Side-chain changes in a minibinder against a ChsH2 OB-fold protein

The target is a ChsH2 C-terminal OB-fold domain-containing protein from Chloroflexota: MPDTKPTSTPESVDPSRLRLTNDDAANGPLGGTLIGFTCNECGSTVFGPAVFCQSCTSTDLEAVELGGKGILYSFTIVRIPPAGWPGDVPYVLGQVELPQGPQVLAEVIGCEHGDLKIGMAVEMVIQAVPAEHGGPDKAVYKWRPA

The starting design is a minibinder of 83 residues: MIEFEGPDRLVIRDEDGKVIAVVEIKEDHAEIYTEDADVLALKHRDNVQITVRDLEDGEVLAAAVFDKKLGKLVNVDEPIPLN

The two are predicted to dock like this:
Amino acid sequence: MPDTKPTSTPESVDPSRLRLTNDDAANGPLGGTLIGFTCNECGSTVFGPAVFCQSCTSTDLEAVELGGKGILYSFTIVRIPPAGWPGDVPYVLGQVELPQGPQVLAEVIGCEHGDLKIGMAVEMVIQAVPAEHGGPDKAVYKWRPA
Amino acid sequence: MIEFEGPDRLVIRDEDGKVIAVVEIKEDHAEIYTEDADVLALKHRDNVQITVRDLEDGEVLAAAVFDKKLGKLVNVDEPIPLN
Repeated sequence: MPDTKPTSTPESVDPSRLRLTNDDAANGPLGGTLIGFTCNECGSTVFGPAVFCQSCTSTDLEAVELGGKGILYSFTIVRIPPAGWPGDVPYVLGQVELPQGPQVLAEVIGCEHGDLKIGMAVEMVIQAVPAEHGGPDKAVYKWRPA
Repeated sequence: MIEFEGPDRLVIRDEDGKVIAVVEIKEDHAEIYTEDADVLALKHRDNVQITVRDLEDGEVLAAAVFDKKLGKLVNVDEPIPLN
């Protein structure tokens, strides 16, 4: 049974950081990969767009797929959110370390707060959310226990 | 400026003295209570970084880091960049 969301394919909230697989929403859960850049001179890898290597100043960068698996590096529980927060409270922000080195901050869902622990395996979940001013839904990335 | 109430509790006030956020530092995480601020708190072991921004324009209102030399949280003028 369809819910009230549009039938159009959601747009990545930020295509420079999250690339969706080229499936429409009717094919089930949204899939995709986080995007980063690796410096060809020094091997440093970062999450998101870059124009030069922050470690060695080279501009010889290669885009890489970072996937969506990692280790919970830190987390913060927001027990009283700022005004206008549209989601449930309390909520969890997690900093997740990817195997390639970068850390990616996003909401952590799908677990009780007492079950969170540093070092636990997590995996990316991509959710369609309504756009603030209409238009296509946005695909956002979050973390959940693996 | 962030006010430190002991080693594990931070209070953020606006210009009128109203509390706009509280951050509690626990053993392995931080907990945030906000009203009129956007707060990011990151903790890994003894590394702590806190940035408080205005909800409307995103201007940094306050920032703090754990200073290993002094062994305590201290206010800083600018937040340390995240990678």

All structures, and all judgments of how a change affects binding, are computed rather than measured.

The binder lays its fourth strand alongside a target strand, with A30, I32 and the loop residue T34 making backbone hydrogen bonds to target I77, R79 and I80. Binder D28 and H29 rest against target F75, E31 forms a salt bridge with target R79, and Y33 lies against target R79 and I80. On the binder's fifth strand, L40, A41 and H44 meet target L105, T76 and Y73 respectively, while binder L55 reaches target P82 from a loop. Each variant is built on and compared with the best design so far, the incumbent.

For E31->M with E35->Y, predicted binding to the target is much lower. Methionine cannot keep the salt bridge to target R79, which may matter more than replacing E35, a residue that only grazes target A83. The variant has no reliable placement on the target, so its contacts are unknown.

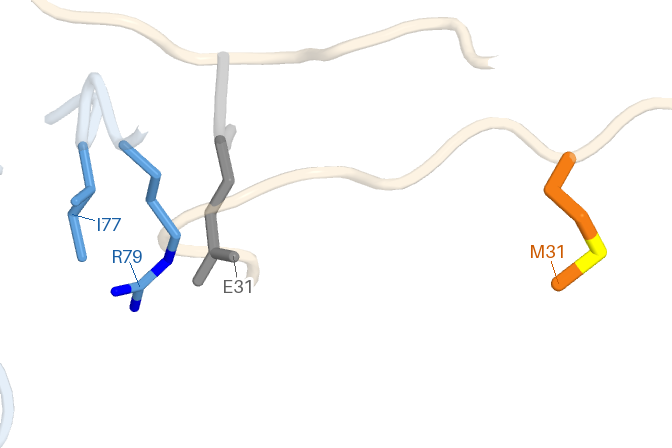
E31->M overlaid on the incumbent's pose, with the old side chain gray, the new one orange, and target I77 and R79 blue. Here and below, any dashes link polar atoms that lie close in one sampled model; a bond that most other predictions lack is treated as absent in the text.

The H29->L and E31->W variant, modelled with the target, is seemingly a much weaker binder. H29 normally covers target F75 and I77. Leucine could suit that hydrophobic patch, but tryptophan removes the charge facing target R79. No dependable complex emerges to separate the effects.

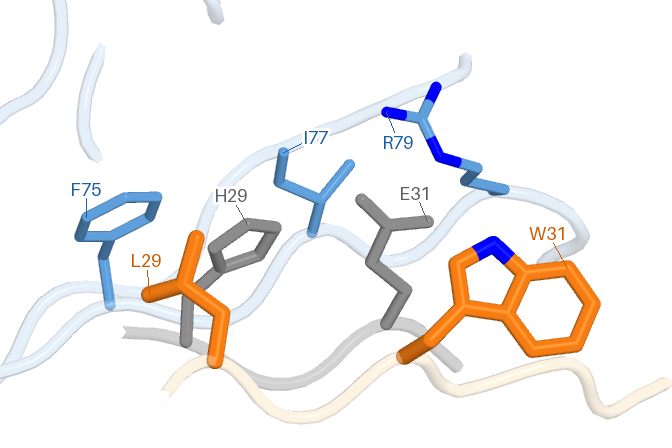
H29->L and E31->W overlaid on the incumbent's pose, beside target F75, I77 and R79.

What A30->R, I32->L and L55->I produce is far weaker predicted binding. A long, charged residue enters the paired strand, while branching shifts in the side chains that meet target T76, V78 and P82. Any of these could spoil the fit, and the binder's position is unresolved.

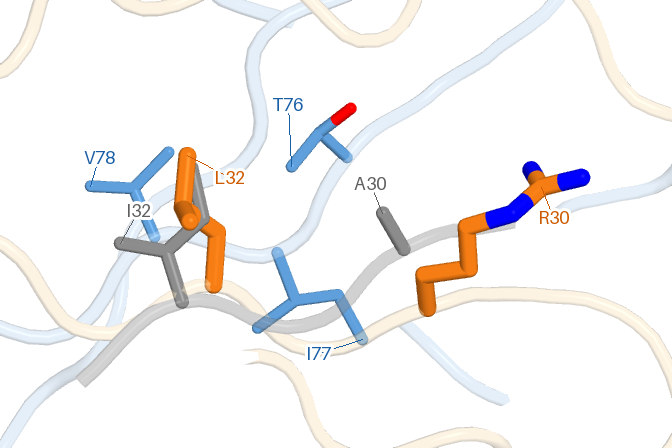
I32->L and A30->R with target T76, I77 and V78.

For D28->P with Y33->Q, computed binding falls sharply, leaving no trustworthy arrangement. Glutamine removes the aromatic ring lying against target R79 and I80, and proline constrains the loop at target F75. Both may contribute.

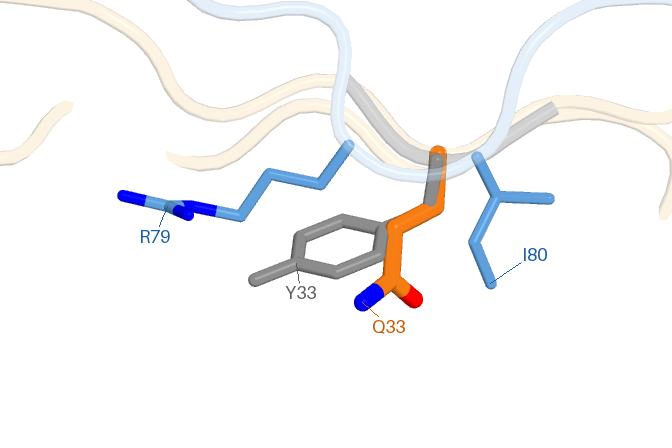
Y33->Q superimposed on the incumbent's pose, near target R79 and I80.

Modelled in complex, the H29->I, E31->Y and I32->Y variant appears to bind far more weakly. The charge pairing with target R79 is removed, and tyrosine may be too bulky where I32 meets target T76 and V78, though the structure is too uncertain to confirm crowding.

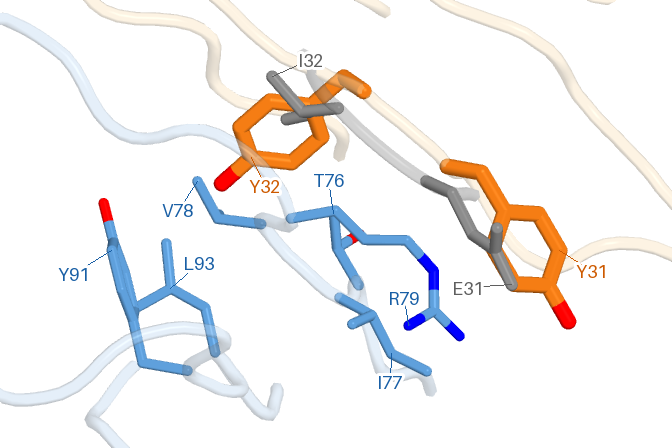
I32->Y and E31->Y overlaid on the incumbent's pose, among target T76, I77, V78, R79, Y91 and L93.

E35->P alone produces weaker predicted binding. The glutamate hardly reaches target A83, so lost contact does little to explain the drop. With no settled complex to inspect, one possibility is that proline restricts this version of the loop unfavorably.

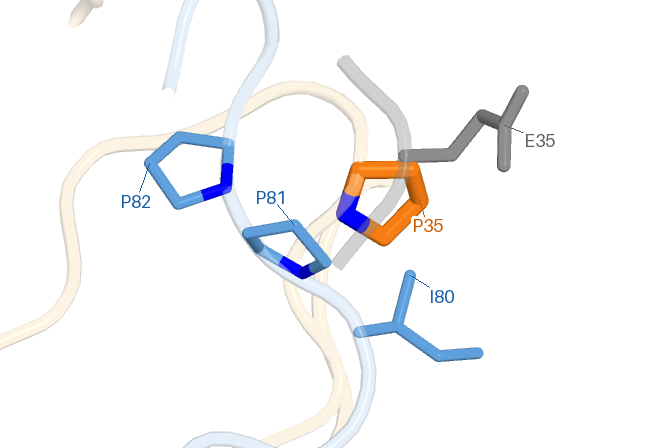
E35->P with target I80, P81 and P82.

For A30->W, L42->T and L55->V, expected binding is much lower, and the docking is uncertain. Tryptophan may overfill the space beside the backbone bond to target I77. Binder L42 only brushes the target, but shortening L55 could also cost contact with target P82.

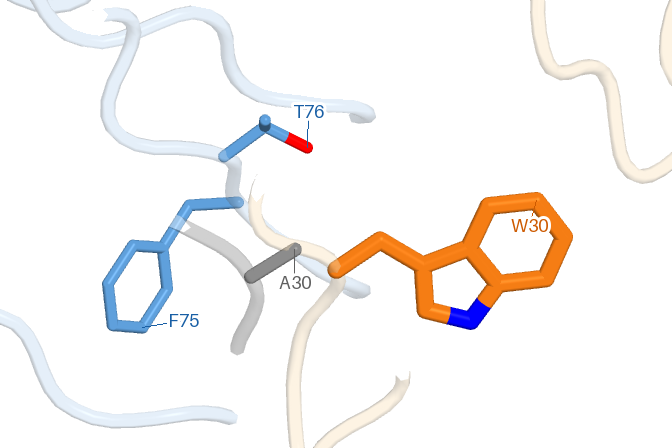
A30->W with target F75 and T76.

The H29->L and E31->D variant looks much weaker in the model and finds no clear seat. Aspartate keeps the negative charge but may be too short to engage target R79. Alternatively, the loss may come from removing the histidine against target F75 and I77.

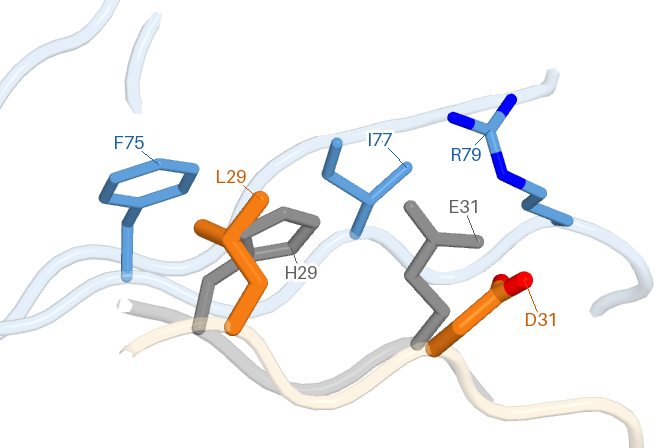
H29->L and E31->D superimposed on the incumbent's pose, near target F75, I77 and R79.

What L40->K and L55->Y produce is a large loss of predicted binding. The leucines make hydrophobic contacts with target L105 and P82 respectively. A charge at the first and a large ring at the second plausibly fit poorly, although the new contacts cannot be assigned.

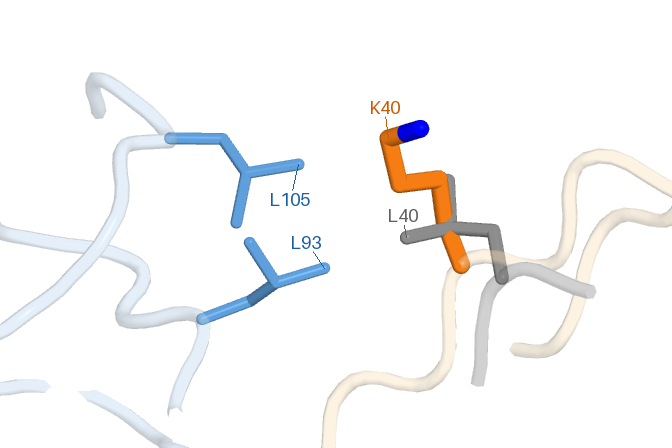
L40->K with target L93 and L105.

For T34->S with L40->P, computed binding is far lower, with no credible placement. Serine retains a hydroxyl that could bond to the target backbone near I80. Proline removes the leucine facing target L105 and lacks the amide hydrogen used in strand pairing, making it the likelier cause.

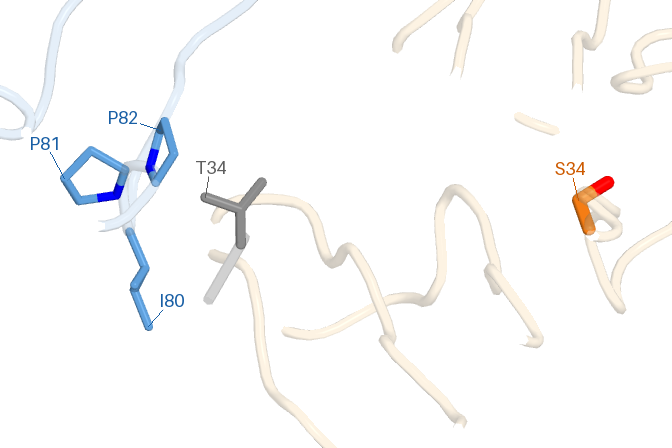
T34->S overlaid on the incumbent's pose, beside target I80, P81 and P82.

The I32->E and E35->M variant, modelled with the target, seems to bind about as well as the incumbent. E32 keeps the backbone bonds and the packing against target T76 and V78. M35 gains contact with target I80, as does binder N83 with target Q103. Meanwhile, binder D28 leaves target F75, L55 leaves target P82, and T34 loses its bond to target P81. Gains and losses may cancel, and neither change is kept.

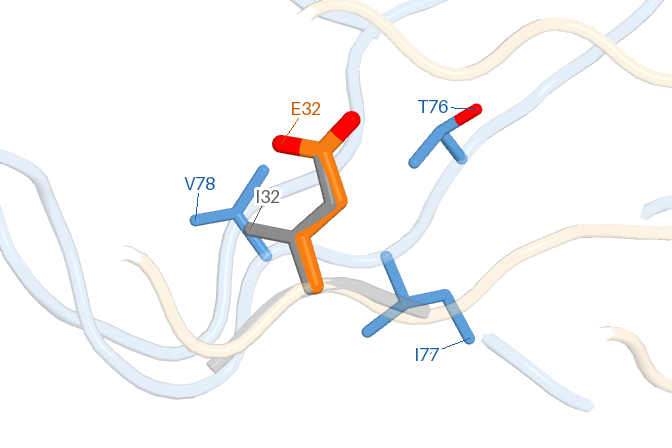
I32->E with target T76, I77 and V78.

D28->P by itself produces much weaker predicted binding and an ill-defined complex. Proline may distort the loop that touches target F75 and leads into the paired strand. Since this change suffices for a large loss, its earlier pairing with Y33->Q says little about Y33.

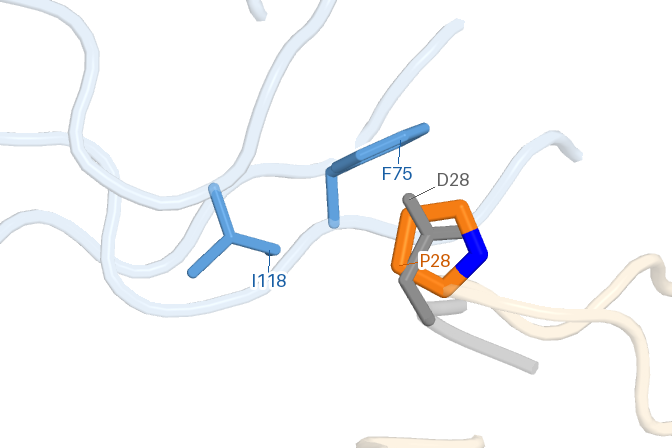
D28->P with target F75 and I118.

For T34->R with A41->Q, modelled binding drops steeply. Arginine replaces a short residue bonded to the backbone of target I80 and P81, and glutamine adds bulk where the binder backbone bonds to target T76. Crowding is plausible at either site, but no reliable structure shows it.

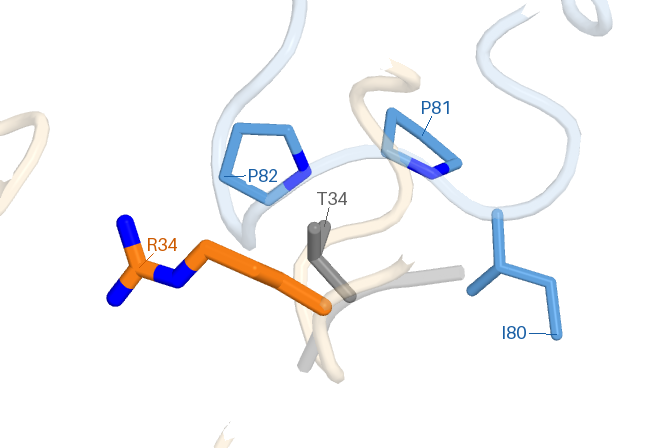
T34->R superimposed on the incumbent's pose, near target I80, P81 and P82.

The A30->V variant, modelled in complex, is seemingly a stronger binder. Valine keeps the backbone bond to target I77 and adds packing against target T76. Its compact, branched side chain suits a strand and probably fills space that alanine leaves empty. This variant becomes the incumbent.

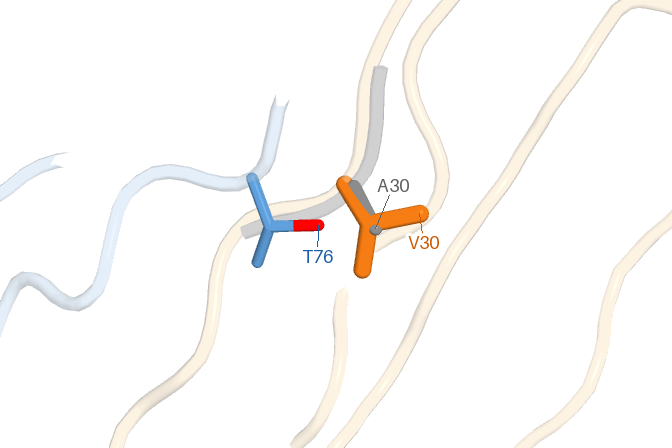
A30->V with target T76.

What H29->G, V30->A and E31->D produce is far weaker computed binding, with no convincing complex. The changes remove the ring on target F75 and I77, give up the valine on target T76, and shorten the acid facing target R79. The costs may add up.

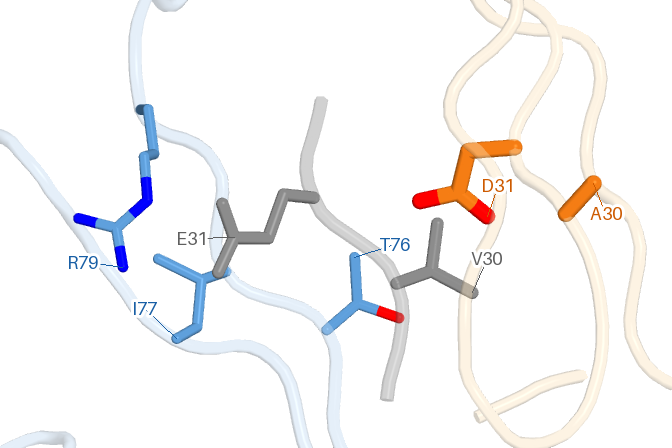
E31->D and V30->A overlaid on the incumbent's pose, beside target T76, I77 and R79.

For T34->G with A37->I, predicted binding is much lower and the placement doubtful. In the incumbent, T34 bonds to target I80 and P81 and also touches target P82. Glycine loses the hydroxyl and may loosen the loop, while isoleucine adds bulk where A37 just reaches target P82.

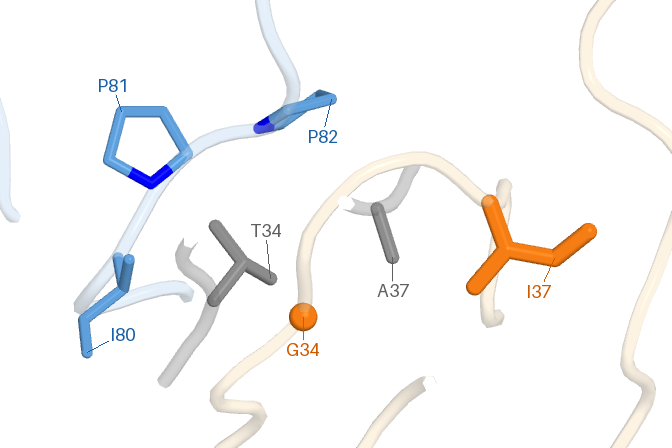
T34->G and A37->I with target I80, P81 and P82.

The T34->L variant appears far weaker when modelled with the target, and its contacts cannot be resolved. Leucine is larger than threonine and has no hydroxyl to offer the backbone of target I80 and P81. This isolated change suggests that the site prefers a small, polar side chain.

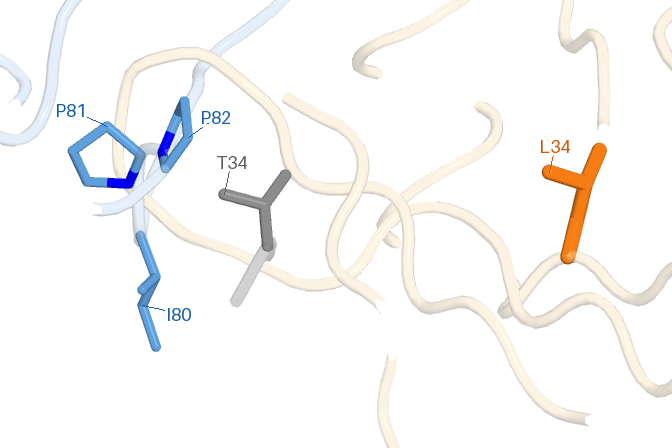
T34->L overlaid on the incumbent's pose, near target I80, P81 and P82.

What T34->S and E35->P produce is much tighter predicted binding. S34 keeps the hydrogen bonding to target I80 but gives up threonine's contacts with target P81 and P82. P35 sits against target I80, whereas glutamate only skims target P82 and A83. Proline is unfavorable in the starting design, so its effect seems to depend on context: serine may let the loop accommodate it, though V30 is also now present. Both changes carry forward.

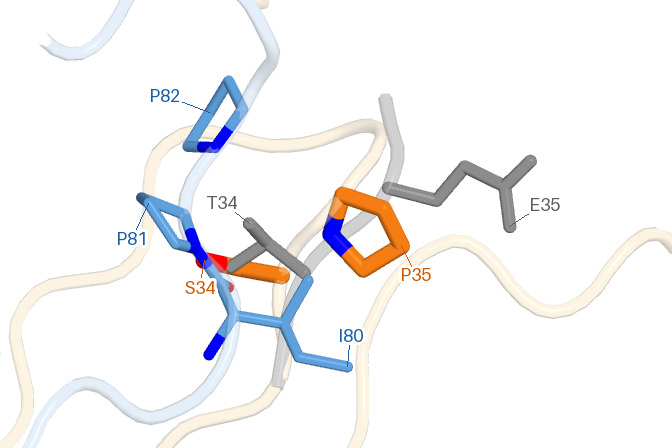
T34->S and E35->P with target I80, P81 and P82.

For F4->L, D38->H and N75->E, predicted binding is higher. H38 rests against target P82, where aspartate makes no lasting contact, and binder L40 regains a contact with target L105 that has lapsed in the incumbent. Binder positions 4 and 75 have no persistent target contact before or after. Ring packing on proline is the most direct explanation, but no variant isolates it. All three changes are kept.

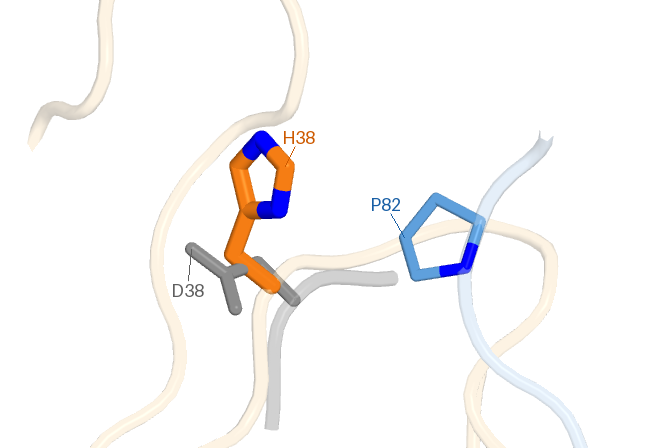
D38->H with target P82.

The best design carries F4->L, A30->V, T34->S, E35->P, D38->H and N75->E, and is predicted to bind far better than the start, with a confidently modelled interface: MIELEGPDRLVIRDEDGKVIAVVEIKEDHVEIYSPDAHVLALKHRDNVQITVRDLEDGEVLAAAVFDKKLGKLVEVDEPIPLN

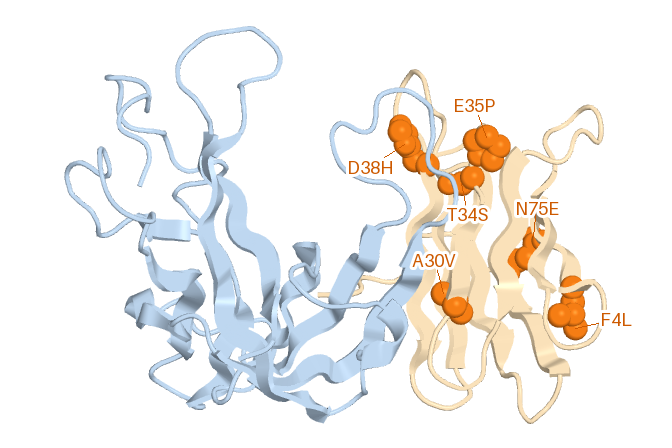
The final complex, with the target pale blue, the binder pale orange, and side chains that differ from the start as orange spheres.

The predictions favor a binder whose backbone at positions 30, 32 and 34 pairs with target I77, R79 and I80. Position 30 does best with a compact hydrophobic residue, valine, against target T76. Position 32 covers target T76 and V78 with isoleucine, although glutamate is tolerated alongside M35. In the following loop, the favored combination is a small hydroxyl-bearing S34 with P35 against target I80.

Around this core, the best model keeps binder H29 on target F75 and I77, E31 in its salt bridge with target R79, and Y33 against target R79 and I80, though none is tested alone. The binder's fifth strand adds the H38 ring on target P82, hydrophobic L40 on target L105, and hydrogen bonds from A41, K43 and H44 to target T76, S74 and Y73 respectively. Binder L55 also covers target P82.

The predictions most clearly disfavor proline at binder position 28, leucine at 34, and proline at 35 in the otherwise unchanged start. Combined changes also argue, less directly, against replacing H29, E31 or L55, placing very large residues at 30 or 32, using glycine or arginine at 34, and putting lysine or proline at 40.